The target is a DUF1805 domain-containing protein from Desulfurococcaceae.

Target sequence: MESSELVRVKKIVVGGKTLTGIEVSLPNSPPAVILIGEKGFAMCGLLDIQAAERLGVAAVKVSGVRSVEDMLGKEISDATVKAREQGLLKGVKLVEVVDKL

Starting nanobody, numbered sequentially rather than by an antibody scheme: EVQLVESGGGLVQPGGSLRLSCAASGFTISDYYMSWVRQAPGKGLEWIGEILTNGVTIYNPSLKSLVTISRDNSKNTLYLQMNSLRAEDTATYYCTANSEIYIYNPEGAEYWGQGTTVTVSS

Predicted structure:
Amino acid sequence: MESSELVRVKKIVVGGKTLTGIEVSLPNSPPAVILIGEKGFAMCGLLDIQAAERLGVAAVKVSGVRSVEDMLGKEISDATVKAREQGLLKGVKLVEVVDKL
Amino acid sequence: EVQLVESGGGLVQPGGSLRLSCAASGFTISDYYMSWVRQAPGKGLEWIGEILTNGVTIYNPSLKSLVTISRDNSKNTLYLQMNSLRAEDTATYYCTANSEIYIYNPEGAEYWGQGTTVTVSS
């Protein structure tokens, strides 16, 4: 565990914007995966979207992901009110709306 | 040394189909984010799409119904299948490689092939 990268930071360029992907290796689990944009973020299934809703932030969940690449290729499974107002809708493949984060 | 060599261009009729190839050497293509970009005569670069290291494909929405990106890792080769070609698809087509993900960004590539020219004309 210690001898390998526990935290991987990935740069994603979308048009003229840069987003940051973060993967955190966890024992006996897929990594925790977060994709951070200017206005909001996408979370893996391990994070608490209800907490994000209570904070009033733009957040979406993409479940069943093992990497940032995997997250980009899968559908949004849940979204806060703020995220939906920005056009980040349940059922849409994340990569198709990633510029709205 | 990293090299990308495109092939398969040429003259094609409107409505036709064409598959372009990009042979890569000096690296394993499945370790890189591979893209296709084109430049029509007198125009700027246009991003066509990208295949991520895990095989996920991403396309320019205006071209999504017309193109398919694939790769054959055993041949270290990237492909662009184009269908229902129109005169406006006349361009030089470039294969690119990056160590980072570049979506809707035709100019950010680390490695470029020399391009292959497609002419769509009667």

All structures and outcomes here are model predictions, so experiments might show different effects on binding.

## Variant 1: L52F

Leu52, in the binder's CDR2, rests against target Glu69. With L52F the modelled interface improves, and this variant becomes the parent sequence for further replacements. Phe52 also reaches target Leu72, suggesting that the larger ring covers this helical patch more fully. Binder Asn54 also gains a hydrogen bond to target Asp70.

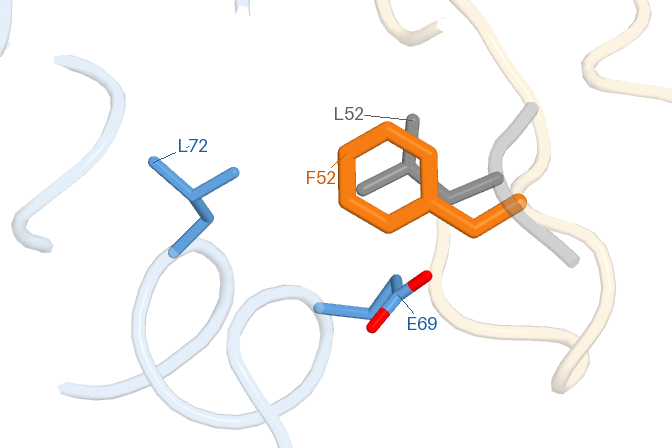
L52F, with the old side chain gray, the new one orange, and target Glu69 and Leu72 blue. The close-ups each come from a single predicted structure, whose polar contacts are dashed; the text goes by what most predictions agree on, which may be fewer bonds.

## Variant 2: N54K

N54K replaces the CDR2 asparagine that hydrogen-bonds to target Asp70. Predicted affinity is far lower. Lys54 only grazes target Glu69, and binder Ile101 and Ile103 lose hydrophobic contacts. Despite its complementary charge, lysine may be too long for this site.

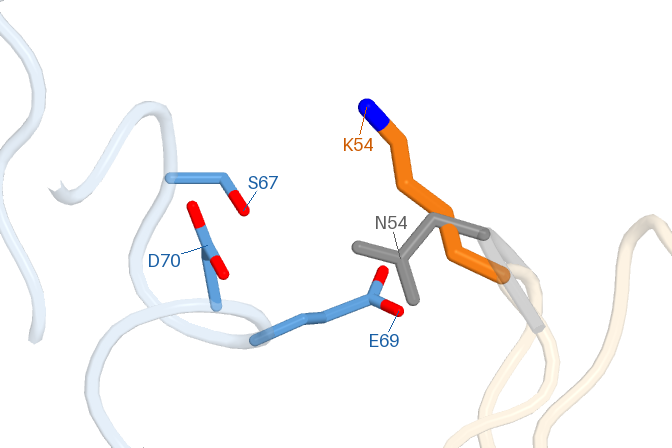
N54K beside target Ser67, Glu69 and Asp70.

## Variant 3: I58V

I58V shortens a CDR2 side chain lying against target Val95. The variant ranks better and is carried forward. Val58 still meets Val95, while binder Ile103 loses contact with target Leu72 and Val95. Valine may fit more comfortably, but the contacts do not explain the gain.

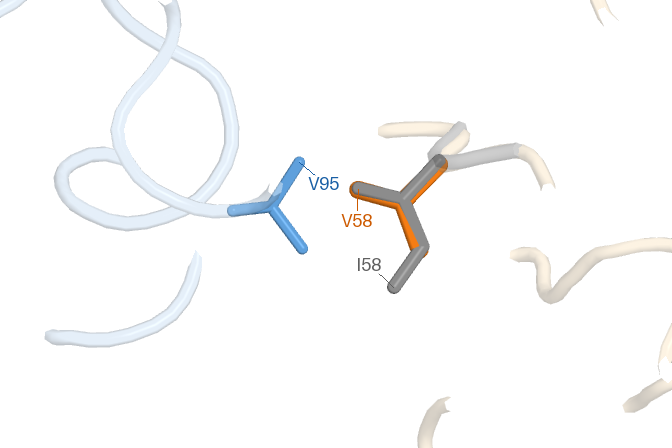
I58V next to target Val95.

## Variant 4: N105P

In CDR3, Asn105 touches target Val13 and Gly15 and hydrogen-bonds to the latter's backbone. N105P is expected to reduce affinity. Proline touches only Gly15, without the hydrogen bond, and binder Ile103 and Tyr104 also lose bonds to the target backbone. Its rigid ring probably disturbs the loop more than new contacts elsewhere can offset.

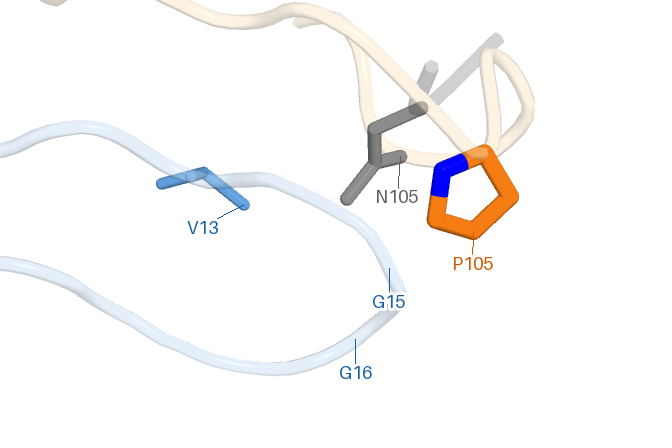
N105P with target Val13, Gly15 and Gly16.

## Variant 5: F52Y

F52Y adds a hydroxyl to the binder ring that covers target Glu69 and Leu72. The modelled interface deteriorates sharply. Tyr52 keeps both partners, so the contacts offer no clear cause. One possibility is that the hydroxyl is partly buried without a hydrogen-bonding partner.

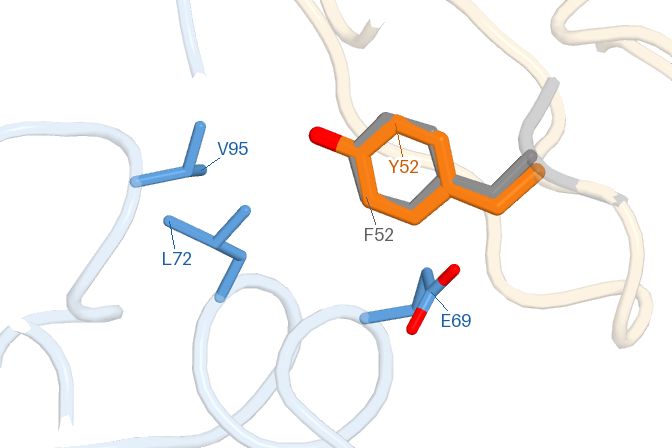
F52Y among target Glu69, Leu72 and Val95.

## Variant 6: Y104K

Tyr104 in CDR3 hydrogen-bonds to the backbone of target Val95. Y104K ranks worse than the parent sequence. Lys104 nevertheless bonds to the backbones of target Gly15, Val95 and Glu96 and forms a salt bridge with target Asp99. Binder Asn105 loses its Val13 contact and Gly15 hydrogen bond, so the additions may come at the expense of the loop's fit.

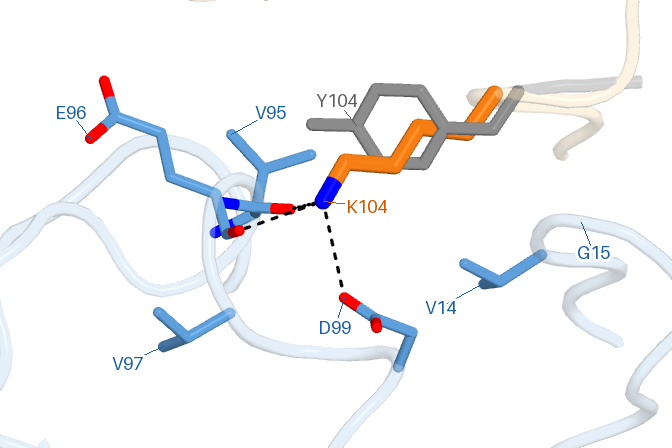
Y104K with target Val14, Gly15, Val95, Glu96, Val97 and Asp99.

## Variant 7: Y104G

Y104G removes the side chain of the same binder tyrosine, the partner of target Val95. Predicted affinity is lower. Gly104 makes no lasting contact with the target and probably loosens the loop. Together with the lysine result, this suggests that tyrosine helps to seat CDR3.

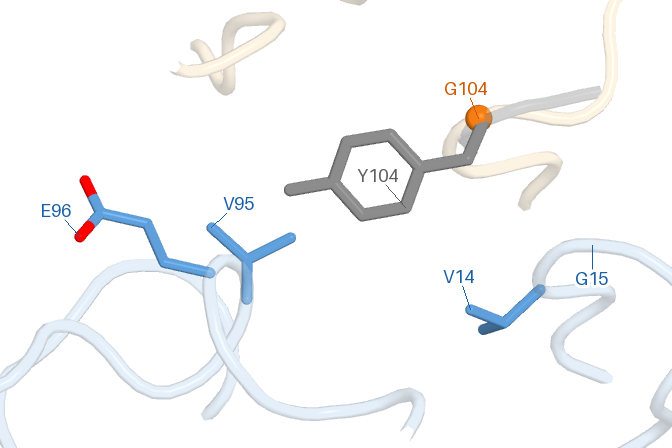
Y104G near target Val14, Gly15, Val95 and Glu96.

## Variant 8: I101N

Ile101 in CDR3 sits against target Ile12, Glu69 and Leu72, and its backbone pairs with that of target Val13. I101N is expected to reduce affinity greatly. The binder can no longer be placed reliably, leaving its contacts unknown. A polar amide is probably a poor match for the hydrophobic surface of Ile12 and Leu72.

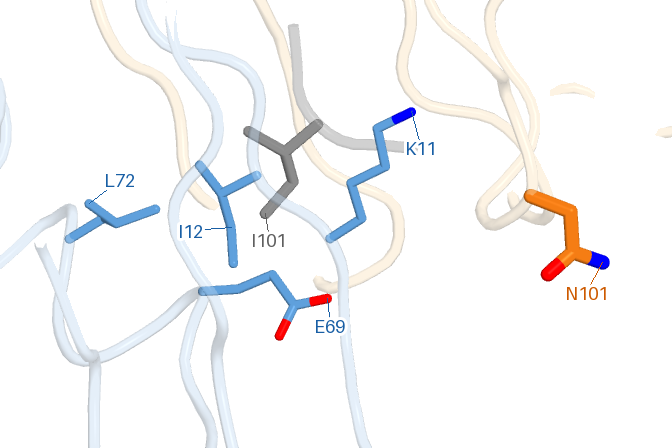
I101N laid onto the parent's pose, with target Lys11, Ile12, Glu69 and Leu72.

## Variant 9: V56K

V56K replaces a CDR2 valine that only skims target Glu69, Asp70 and Gly73. This variant ranks far worse. Lys56 forms a salt bridge with Asp70, while binder Asn54 loses its hydrogen bond to that residue. The new ion pair may not repay the cost of confining a long, charged side chain.

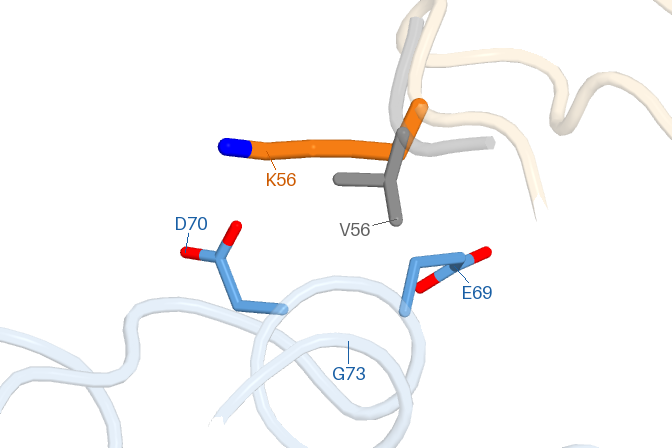
V56K beside target Glu69, Asp70 and Gly73.

## Variant 10: F52K, N54T, E100Y, N105L

F52K and N54T alter the CDR2 residues facing target Glu69, Asp70 and Leu72. In CDR3, E100Y replaces the salt-bridge partner of target Lys11, and N105L the residue bonded to target Gly15. Predicted affinity is much lower, and no dependable binding geometry emerges. Disturbing both loops may be responsible, but the individual effects cannot be separated.

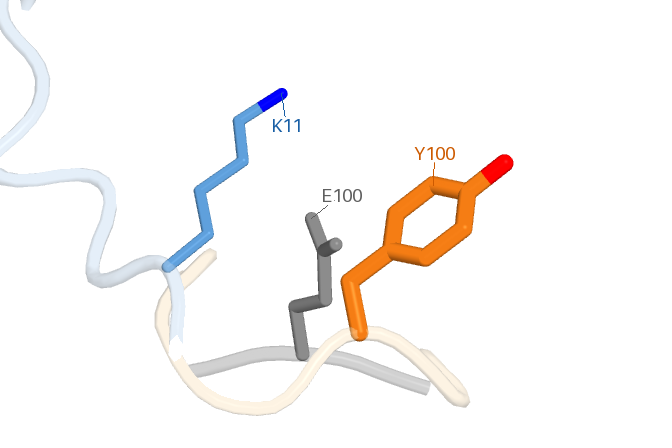
E100Y laid onto the parent's pose, beside target Lys11.

## Variant 11: Y33F, T53S, I101V, Y104G

Y33F changes the CDR1 tyrosine that hydrogen-bonds to target Glu69, and T53S a threonine that brushes the same residue. I101V and Y104G shrink the CDR3 partners of target Ile12 and Val95, respectively. The combination ranks far worse, and its position on the target is uncertain. Y104G is unfavorable alone, and losing the Tyr33 hydroxyl or some Ile101 bulk may add to the cost.

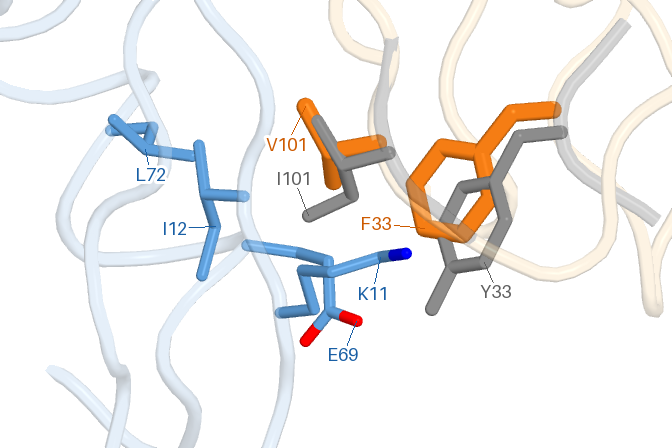
I101V and Y33F with target Lys11, Ile12, Glu69 and Leu72.

## Variant 12: Y33W

Binder Tyr33 both leans on target Glu69 and hydrogen-bonds to it. With Y33W, predicted affinity is far lower, and the model cannot settle on a placement. The indole is bulkier and lacks the hydroxyl, so it probably cannot reproduce tyrosine's fit against the glutamate.

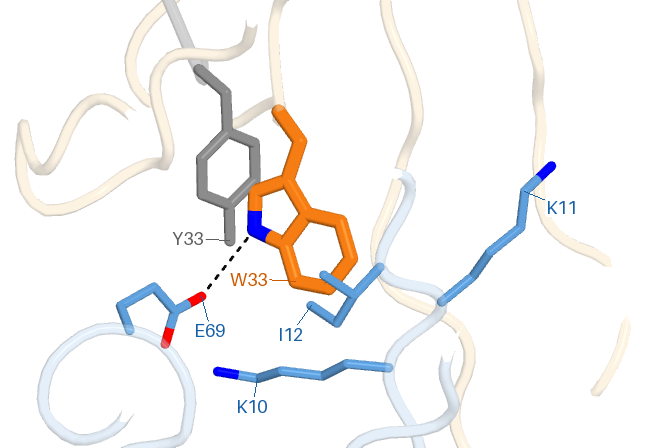
Y33W with target Lys10, Lys11, Ile12 and Glu69.

## Variant 13: F52L, V58I, S99P, N105D

F52L and V58I restore the starting residues opposite target Glu69, Leu72 and Val95. S99P changes a CDR3 serine with no stable target contact, and N105D the partner of target Val13 and Gly15. Together they are expected to reduce affinity substantially, and the modelled arrangement is unreliable. Undoing two favorable replacements probably contributes, though the proline and aspartate may matter too.

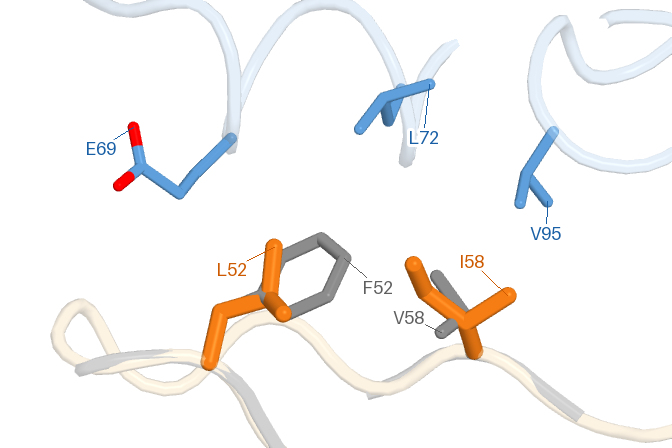
V58I and F52L laid onto the parent's pose, with target Glu69, Leu72 and Val95.

## Variant 14: I29F, S99E, Y102I, E110K

Of the binder residues changed by I29F, S99E, Y102I and E110K, only Tyr102 consistently touches the target, at Val13. The modelled interface improves, and all four replacements enter the parent sequence. Ile102 keeps the Val13 contact, while the other three still lack a steady target partner. Binder Val56 settles against target Gly73, and binder Asn54 loses its bond to target Asp70. A subtle change in loop shape is plausible, but no single replacement can be credited.

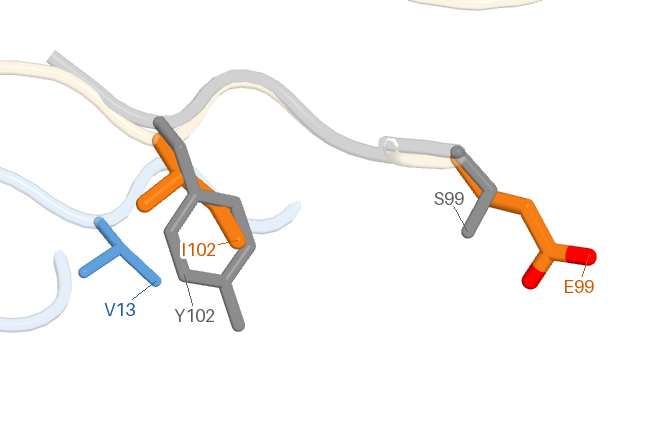
Y102I and S99E with target Val13.

## Variant 15: V56K

V56K now replaces a binder valine resting on target Gly73. Relative to the new parent sequence, the modelled interface deteriorates severely. Lys56 lies against target Asp70 and forms a salt bridge with it, but gives up Gly73. The same result in two backgrounds suggests that a compact side chain suits this position better than a charged one.

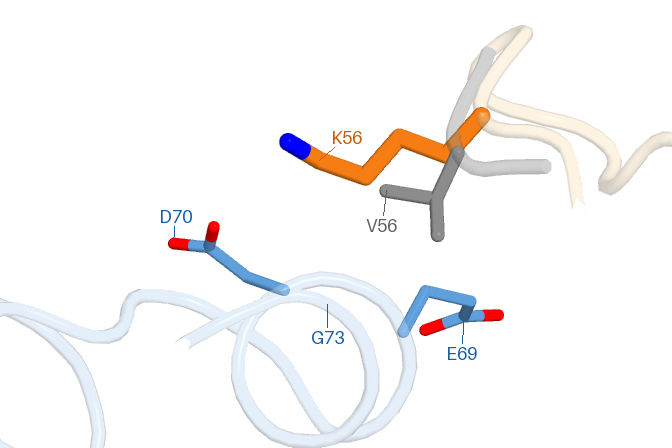
V56K with target Glu69, Asp70 and Gly73.

## Variant 16: N54D, I103M, Y104D, N105V

N54D changes a binder residue touching target Glu69, and I103M one that touches target Val14 and pairs with the backbones of Val13 and Gly15. Y104D and N105V replace the hydrogen-bonding partners of target Val95 and Gly15. Predicted affinity is far lower. Met103 preserves the backbone pairing and reaches Val95, but Asp104 and Val105 lose their positions' hydrogen bonds, and Asp54 makes only glancing contact. Repulsion between the new aspartates and nearby target carboxylates may contribute, although no replacement is isolated.

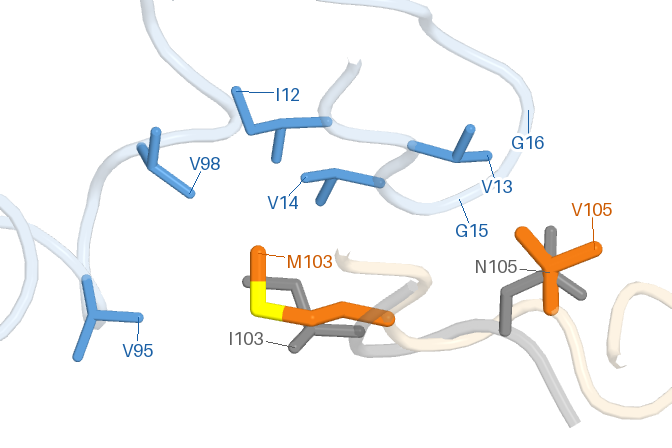
I103M and N105V with target Ile12, Val13, Val14, Gly15, Gly16, Val95 and Val98.

## Variant 17: T57E

Thr57 in CDR2 makes only marginal contact with target Lys93. T57E leaves predicted affinity essentially unchanged and is not carried forward. Glu57 forms no persistent target contact, probably because it remains exposed to solvent instead of pairing with the lysine.

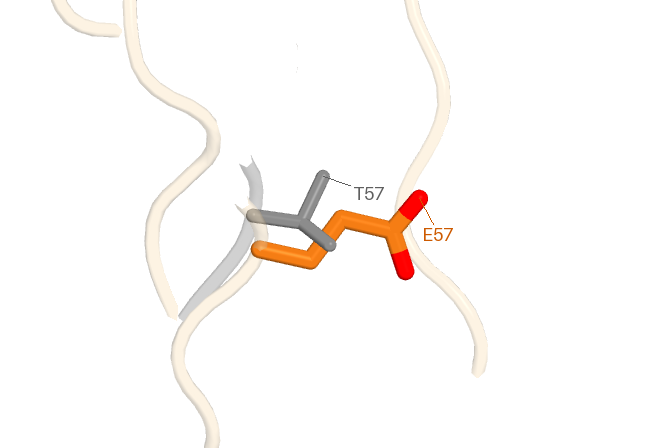
T57E, with no target residue close enough to be drawn.

## What the predictions favor

The best design is variant 14, which carries I29F, L52F, I58V, S99E, Y102I and E110K. It ranks far better than the starting nanobody, and its interface is predicted with confidence.

Final sequence: EVQLVESGGGLVQPGGSLRLSCAASGFTFSDYYMSWVRQAPGKGLEWIGEIFTNGVTVYNPSLKSLVTISRDNSKNTLYLQMNSLRAEDTATYYCTANEEIIIYNPEGAKYWGQGTTVTVSS

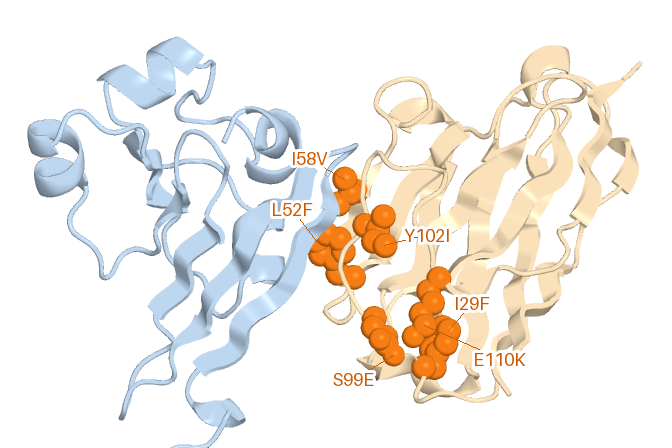
The final complex, with the target pale blue, the binder pale orange and side chains that differ from the start as orange spheres.

The predictions favor a CDR3 that runs along the target strand from Lys11 to Val14. Binder Ile101 and Ile103 supply backbone hydrogen bonds to target Val13 and Gly15, while hydrophobic side chains at binder positions 101 to 103 cover target Ile12, Val13 and Val14. At one end, binder Glu100 forms a salt bridge with target Lys11. At the other, binder Tyr104 and Asn105 bond to the backbones of target Val95 and Gly15.

Around target Glu69 to Gly73, the preferred binder residues are a hydrogen-bonding tyrosine at 33, phenylalanine at 52, a small neutral asparagine at 54 and a compact valine at 56. Binder Val58 meets target Val95, and framework Lys64 pairs with target Glu96, although that lysine is never varied.

The models disfavor tryptophan at binder position 33, tyrosine at 52, lysine at 54, 56 or 104, asparagine at 101, glycine at 104 and proline at 105. Nearby target carboxylates are not enough reason to add lysine: even when a new salt bridge forms, predicted affinity is lower. Close nonpolar fit and intact hydrogen bonds to the target backbone appear to matter more.